# Mutating a minibinder against a Nocardioides winged helix regulator

The target is a winged helix family transcriptional regulator from Nocardioides.

Target sequence: MLAVQDVRLDPGSRRVWRGETEIRLSRKEFQLLHALMVRPGDIVTRGELMADVWQTSFYTNSKTIDVHLGWLRRKLGDDPRSPTLITTHRGRGLRFEASADTVAS

Starting binder sequence: SGYESFEKFMKKLMEFFEEFSKFYNKAKKENPKLSIAQILKKYAKEHPEKMKKVFLLMYKVDPDKISKETFNAYINDLADAFESYQSYMRSLQ

A model of the two together, with the target as the first chain:
């Protein structure tokens, strides 16, 4: 069981919760969230995500990451204009925040 | 802004998926064993103009001007995106 902030993820059952509410994810959305939550507070590069989640070493357009991230954020209630769970760091990658207070506003 | 541009992109993608869903549901009813990727390839043959539009939107390439291997890789990626779309739409109900 991974737990960061109020998000819990069980790799064995592929189940995810925000607080007390279970969140149903697609296979790709779950894999993306899992890849971020195993390294809370660390930037995971887009290249790492393409290799680990999409299982490719070459992808000149990583827009597929943003597509799945968009739906993942909406399902988690993570406002993309002011996210507290998953932040985008241009030129570096994505980070699942260990604490909400560092990214508020 | 980058966020506003992404919202417009997502709206166009979701419009494609809404239309494709009708074709997908019919194809799945006729043959439940077909994968999303197989149905997308069928859709590309029957509606090449619509597939070109979504390929330009997602990948900035003309699907008629890439190798079969590259086309299949993008079809598989688009299939994963459609699965996520279906999951998201179900979550709104």
């Amino acid at each position: 069981m991974l737990a960061v902030q109020d998000v819990r993820l069980d790799p064995g059952s592929r189940r995810v919760w925000r607080g007390e509410t279970e969140i149903r994810l697609s296979r790709k959305e779950f894999q993306l969230l899992h890849a971020l939550m195993v390294r809370p507070g660390d930037i995971v590069t887009r290249g790492e995500l393409m290799a680990d989640v999409w299982q490719t070493s070459f992808y000149t357009n990583s827009k597929t990451i943003d597509v799945h991230l968009g739906w993942l954020r909406r399902k988690l209630g993570d406002d993309p204009r002011s996210p507290t769970l998953i932040t985008t760091h241009r030129g570096r990658g994505l980070r699942f925040e260990a604490s909400a207070d560092t990214v508020a506003s | 802004s980058g966020y506003e541009s992404f919202e417009k992109f997502m709206k166009k993608l979701m419009e494609f998926f809404e239309e494709f869903s009708k074709f997908y549901n019919k194809a799945k009813k006729e043959n439940p064993k077909l994968s999303i990727a197989q149905i997308l390839k069928k859709y590309a043959k029957e509606h090449p103009e619509k597939m070109k539009k979504v390929f330009l939107l997602m990948y900035k390439v003309d699907p008629d001007k890439i190798s079969k291997e590259t086309f299949n890789a993008y079809i598989n990626d688009l299939a994963d995106a459609f699965e996520s779309y279906q999951s998201y739409m179900r979550s709104l109900q």

All structures and binding effects here are computed predictions, not experimental findings.

## Round 1: E69A

Would you expect E69A to destabilise the modelled complex? No, its predicted stability stays about the same.

Position 69, in the binder's helix 4, makes no lasting contact with the target as either glutamate or alanine, so the lost charge probably matters little. The starting design remains the current lead.

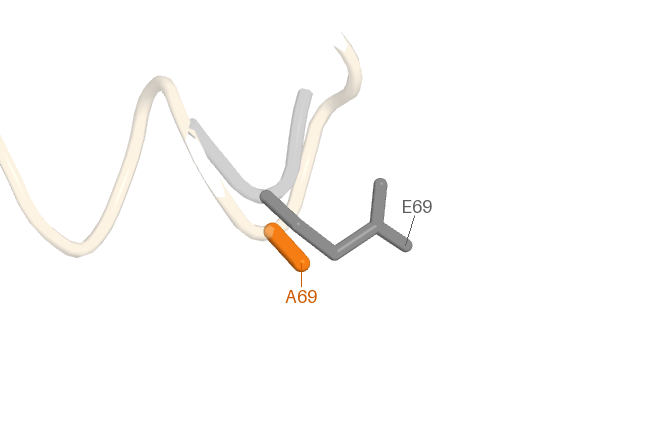
E69A, with no target residue near enough to draw; close-ups show the old side chain in gray, the new in orange and target residues in blue. In every panel, a dashed line is a polar contact in that particular model; the text counts only contacts that most of the models share.

## Round 2: K42L and Y85F

Do K42L and Y85F improve the predicted affinity? Yes, it improves, and this variant becomes the current lead.

Binder position 42, in helix 2, stays clear of the target. In helix 4, Y85F removes a hydroxyl while keeping an aromatic ring against target W71. Binder E7 loses its salt bridge to target R74. The contacts do not explain the gain, and neither mutation can be credited alone.

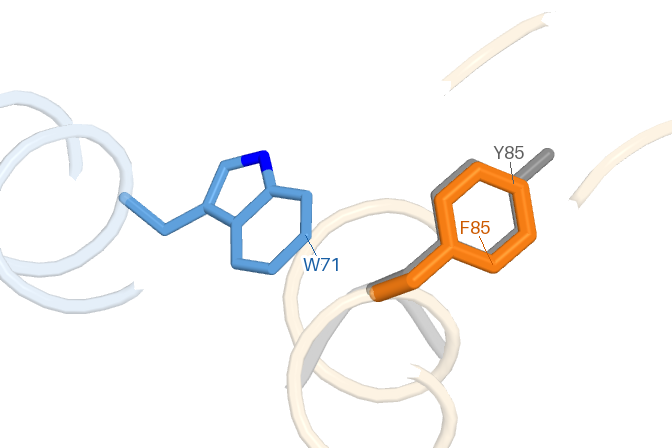
Y85F beside target W71.

## Round 3: Y74E, S84H and F85Y

Do Y74E, S84H and F85Y push predicted affinity up or down? Down, sharply, and the current lead stays.

The variant cannot be placed reliably on the target, so its contacts are unknown. All three positions lie in helix 4. Beforehand, binder Y74 rests on target Y59, S84 hydrogen-bonds to target S26 and H68, and F85 meets target W71. Tyrosine at 85 is tolerated in the starting design, so suspicion falls on the new charge at 74 or the bulkier histidine at 84.

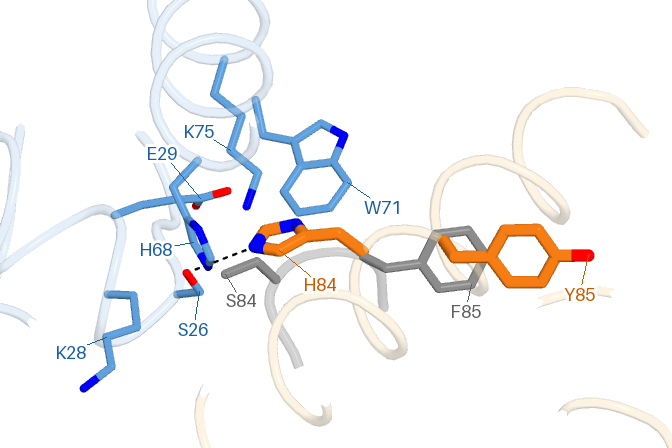
S84H and F85Y with target S26, K28, E29, H68, W71 and K75.

## Round 4: S5A

How does predicted binding shift, if at all, with S5A? It hardly shifts, and the mutation is not kept.

Neither serine nor alanine at this position in the binder's helix 1 engages the target, so the hydroxyl appears dispensable.

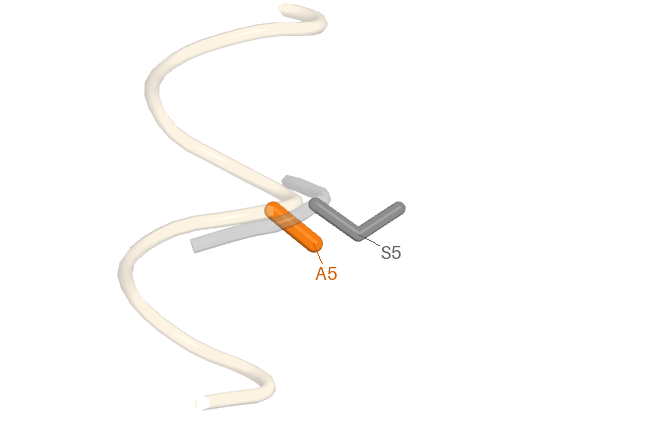
S5A, with no target residue close enough to show.

## Round 5: Y74V and Y88F

Do Y74V and Y88F make a better or a worse binder? A worse one, by prediction, so both are dropped.

In helix 4, valine at binder position 74 only grazes target Y59, where tyrosine rested against it. F88 still lies against target W71 and R74, but lacks the hydroxyl with which Y88 can hydrogen-bond to R74. Either loss could contribute.

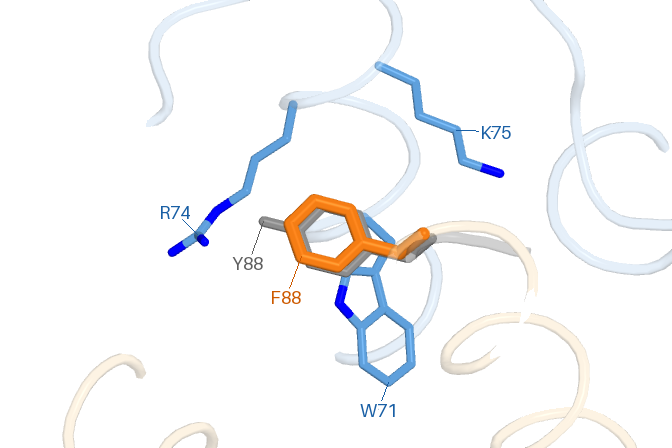
Y88F with target W71, R74 and K75.

## Round 6: E19K

How does E19K compare with the current lead in predicted affinity? It matches closely, and the lead is unchanged.

This charge reversal in the binder's helix 1 involves no direct target contact. Elsewhere, binder E7 regains its salt bridge to target R74 and binder A73 forms a backbone hydrogen bond with target Y59, without evident benefit.

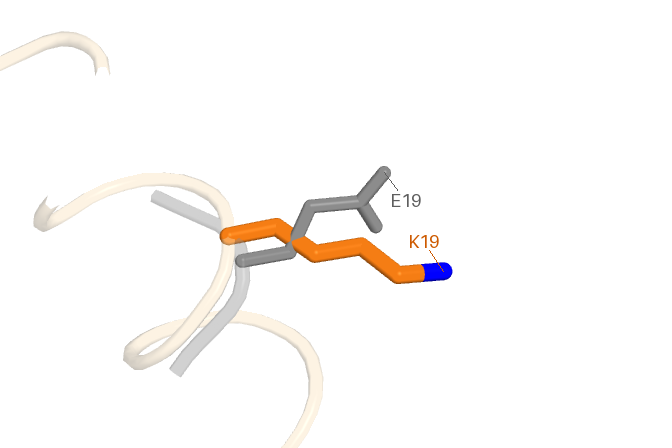
E19K, with no target residue within drawing range.

## Round 7: F6Y and A73L

Would you expect F6Y and A73L to destabilise the complex? Yes, it is predicted to be less stable, and neither is kept.

Binder position 6, in helix 1, leans on target D66 with either ring. In helix 4, A73 brushes target F58, whereas L73 finds no lasting partner. Binder M58 also loses contact with target T64. The added bulk may disturb the fit, but these small changes do not single out a cause.

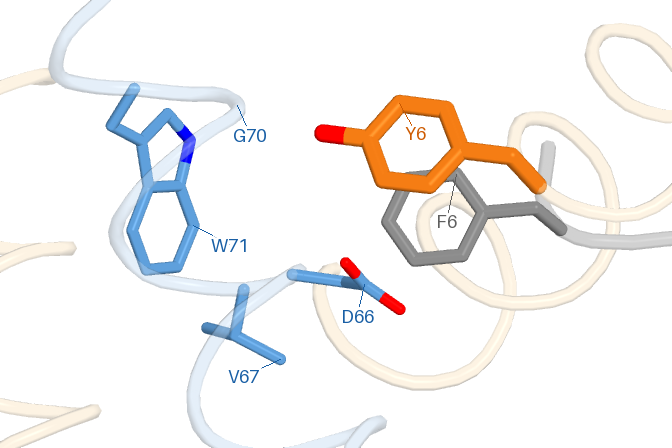
F6Y with target D66, V67, G70 and W71.

## Round 8: K52R

Does K52R improve the predicted affinity? No, it holds steady, and the current lead stays.

This mutation in the binder's helix 3 preserves the positive charge, and neither side chain settles against the target.

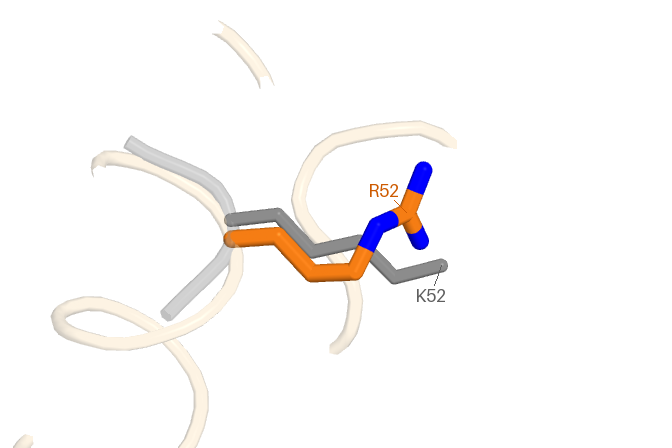
K52R, with no target residue nearby to display.

## Round 9: E4D, Y74K and A81L

Do E4D, Y74K and A81L move predicted affinity up or down? Up, and all three carry forward in the current lead.

In the binder's helix 4, A81 only skims target H68 and W71, while the longer leucine nestles against V67 and H68. Filling that space with a hydrophobic side chain plausibly helps, though the mutation is not tested alone. K74 gives up target Y59 and just brushes T60, so that aromatic contact seems dispensable. Position 4, in helix 1, has no stable partner before or after.

The gain comes despite lost contacts: binder M58 with target V67, the hydrogen bond from binder D77 to target W54, and the salt bridge from binder D80 to target K28.

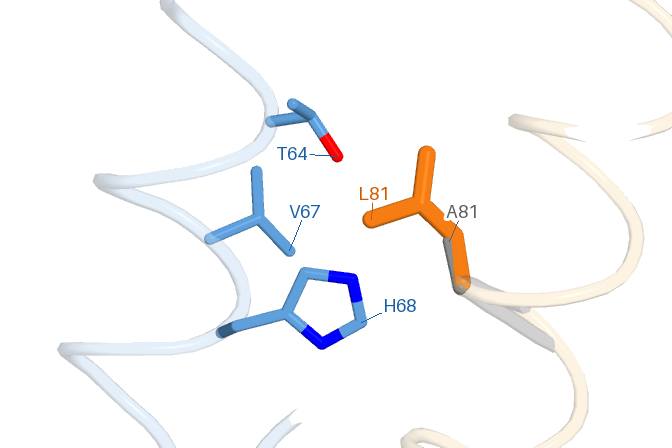
A81L with target T64, V67 and H68.

## Round 10: M58F, L81M and S84A

How does predicted binding shift with M58F, L81M and S84A? It shifts far downward, and the current lead stands.

In the binder's helix 3, M58 touches target T64 and makes a backbone hydrogen bond with N61, while F58 lies against K63 and V67 instead. In helix 4, M81 keeps target V67 but trades H68 for T64. A84 still touches target W71, but has no hydroxyl to bond with S26 and H68. Losing these polar links is a plausible cost, although all three mutations rearrange contacts.

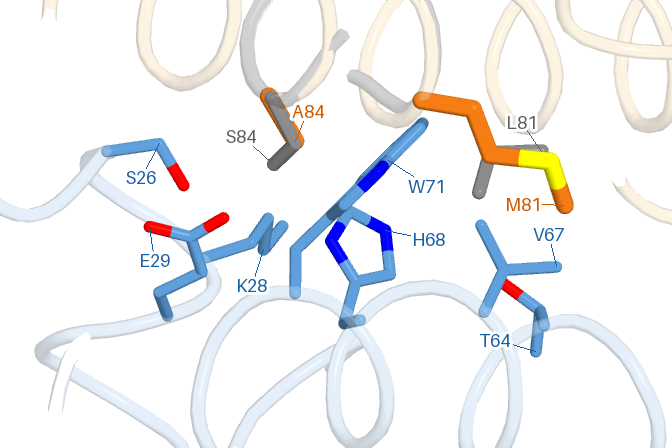
S84A and L81M with target S26, E29, T64, V67, H68 and W71.

## Round 11: A44G

Does A44G make a better or a worse binder? Neither; it is predicted to be comparable and is not adopted.

Position 44, in the binder's helix 2, is out of contact with the target in both forms. Glycine can weaken a helix, but no penalty shows here.

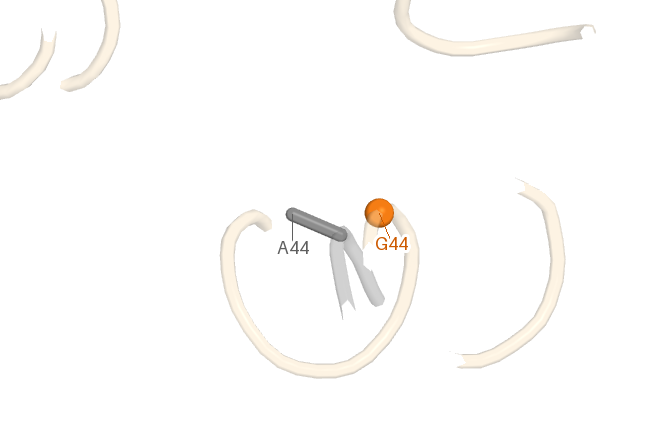
A44G, with no target residue close enough to include.

## Round 12: F6L, L81F and S84Q

How does the variant with F6L, L81F and S84Q compare in predicted affinity? It falls far short of the current lead and is discarded.

The binder shifts on the target. L6 retains target D66 and adds L69. F81 leaves target H68 and lies against K63, T64 and V67. Q84 keeps the hydrogen bond to target H68 but loses the one to S26.

Binder E7 and M10 pick up contacts, but L13 leaves target V67, and the hydrogen bonds from binder M58 and D77 to target N61 and T64 disappear. The larger side chains at 81 and 84 may force helix 4 out of place.

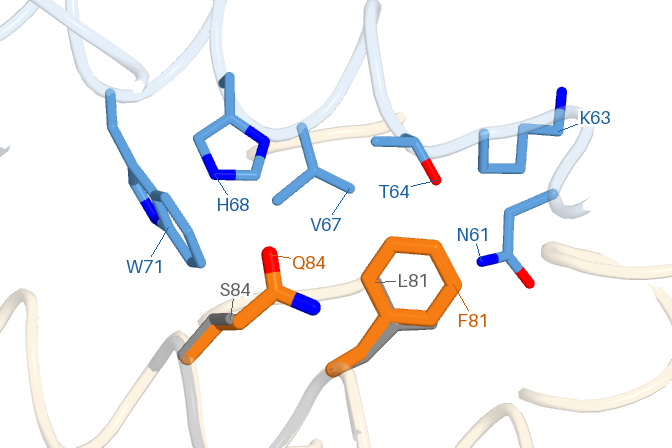
L81F and S84Q with target K63, T64, V67, H68 and W71, the old binder overlaid on the new pose.

## Round 13: F6I, L57M and Y88Q

Would you expect F6I, L57M and Y88Q to destabilise the complex? Yes, the predicted loss is large, and none is kept.

Binder I6 scarcely reaches target D66, which the phenylalanine ring covered. In helix 3, M57 loses leucine's faint contact with target K63. Q88 still touches target W71, but neither rests on nor hydrogen-bonds to R74. Broad aromatic faces at 6 and 88 may be hard to replace.

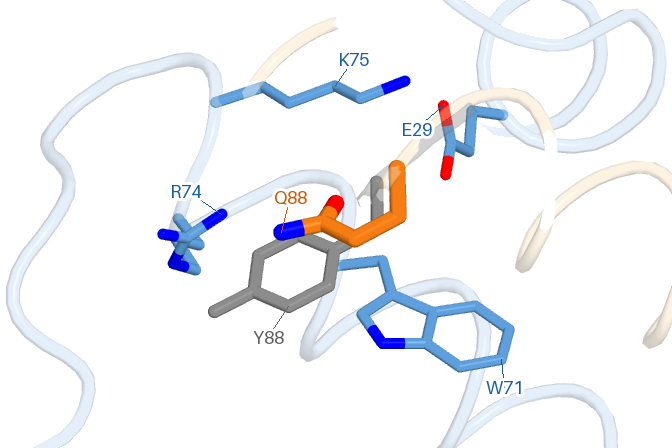
Y88Q with target E29, W71, R74 and K75.

## Round 14: L13T, D77I and L81E

Do L13T, D77I and L81E improve the predicted affinity? No, it drops steeply, and the current lead remains.

No dependable binding arrangement emerges. In the lead, binder L13 (helix 1) and L81 (helix 4) both cover target V67, and binder D77 hydrogen-bonds to target T64. The mutations bring polar or charged groups to a hydrophobic patch and remove a hydrogen-bonding side chain, so each could be a mismatch.

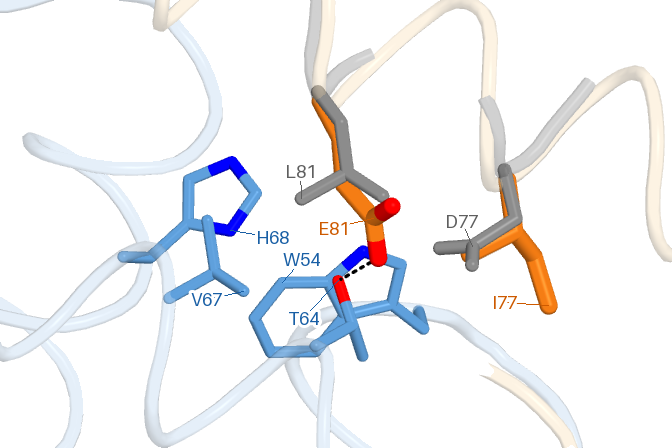
L81E and D77I with target W54, T64, V67 and H68.

## Round 15: M14E

Does M14E push predicted affinity up or down? Up, and the variant becomes the current lead.

In the binder's helix 1, methionine simply lies against target W71. Glutamate keeps that contact, adds a hydrogen bond to W71 and forms a salt bridge with target R74. A carboxylate probably suits this spot because both the indole NH and the arginine can partner it.

Elsewhere, binder E7 bridges to target R74 again, S87 bonds to the backbone of target S26, and Y88 reaches target K75. As the only mutation, M14E earns the credit.

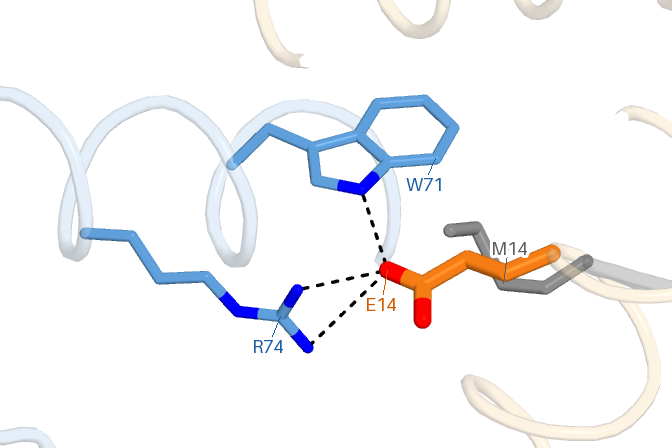
M14E with target W71 and R74.

## Round 16: F6Y and F85Q

How does predicted binding shift with F6Y and F85Q? It shifts steeply downward, so the current lead is retained.

Binder Y6 stays against target D66 and adds a hydrogen bond to its backbone. Q85 still touches target W71, but a polar amide probably covers tryptophan less well than a ring does. The links from binder E7 to target R74 and from binder S87 to the target S26 backbone vanish. F6Y also appears in the predicted decline of round 7, so F85Q cannot be blamed alone.

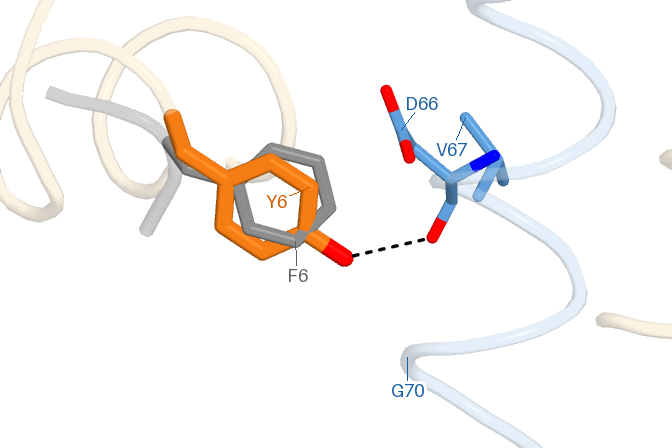
F6Y with target D66, V67 and G70.

## Round 17: F6K and S84Y

Do F6K and S84Y make a better or a worse binder? A much worse one, by prediction, and both are dropped.

Binder K6 gives up target D66 and sits near target R46, where like charges may repel. Y84 spreads over target S26, K28 and H68 and hydrogen-bonds to R27, but loses serine's bonds to S26 and H68.

Binder M10 and L81 gain contacts, yet binder F17, D77 and D80 lose their links to target W71, T64 and R27, respectively. Tyrosine may be too large for serine's niche.

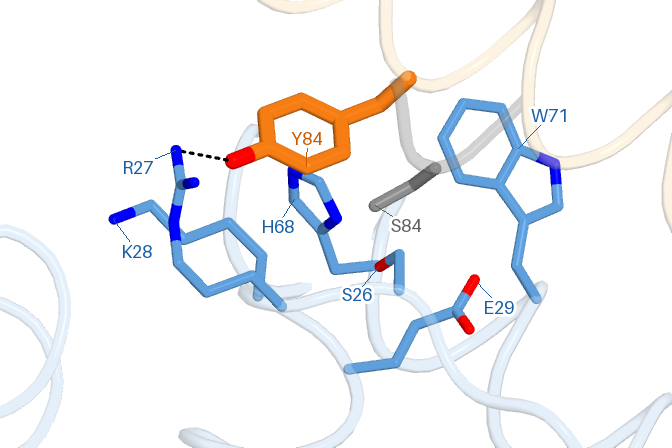
S84Y with target S26, R27, K28, E29, H68 and W71.

## The resulting design

The best design is the lead from round 15, carrying E4D, M14E, K42L, Y74K, A81L and Y85F. It is predicted to bind far better than the starting design, with a confidently modelled interface.

Final binder sequence: SGYDSFEKFMKKLEEFFEEFSKFYNKAKKENPKLSIAQILKLYAKEHPEKMKKVFLLMYKVDPDKISKETFNAKINDLADLFESFQSYMRSLQ

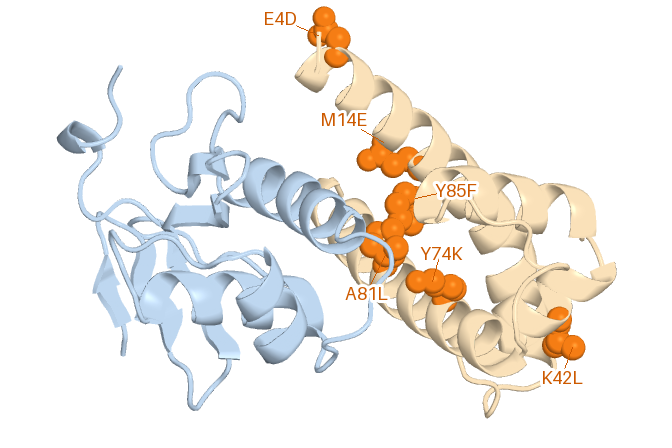
The whole final complex, with the target in pale blue, the binder in pale orange and side chains that differ from the start as orange spheres.

## What this target wants from a binder

The predictions favor hydrophobic cover, from binder helices 1 and 4, over the target's helical residues V67 and W71. Binder F9, M10, L13 and L81 meet V67, while M10, F17, F85 and Y88 surround W71. Phenylalanine at 6, against target D66, and tyrosine at 88, against target R74, look worth keeping.

Around that core, they favor acidic side chains facing target arginines. Binder E7 and E14 pair with R74, and D80 and E83 with R27. In the final model, binder D4 also pairs with target R81. Glutamate at 14 has the clearest support.

Small polar residues complete the fit: binder D77 bonds to target T64, S84 to S26 and H68, and S87 to S26 and K75.

The predictions argue against replacing S84, putting a positive charge at 6, or placing polar side chains at 13, 81 and 85, though these warnings all rest on combined mutations. Single changes away from the interface, at 5, 19, 44, 52 and 69, make little predicted difference.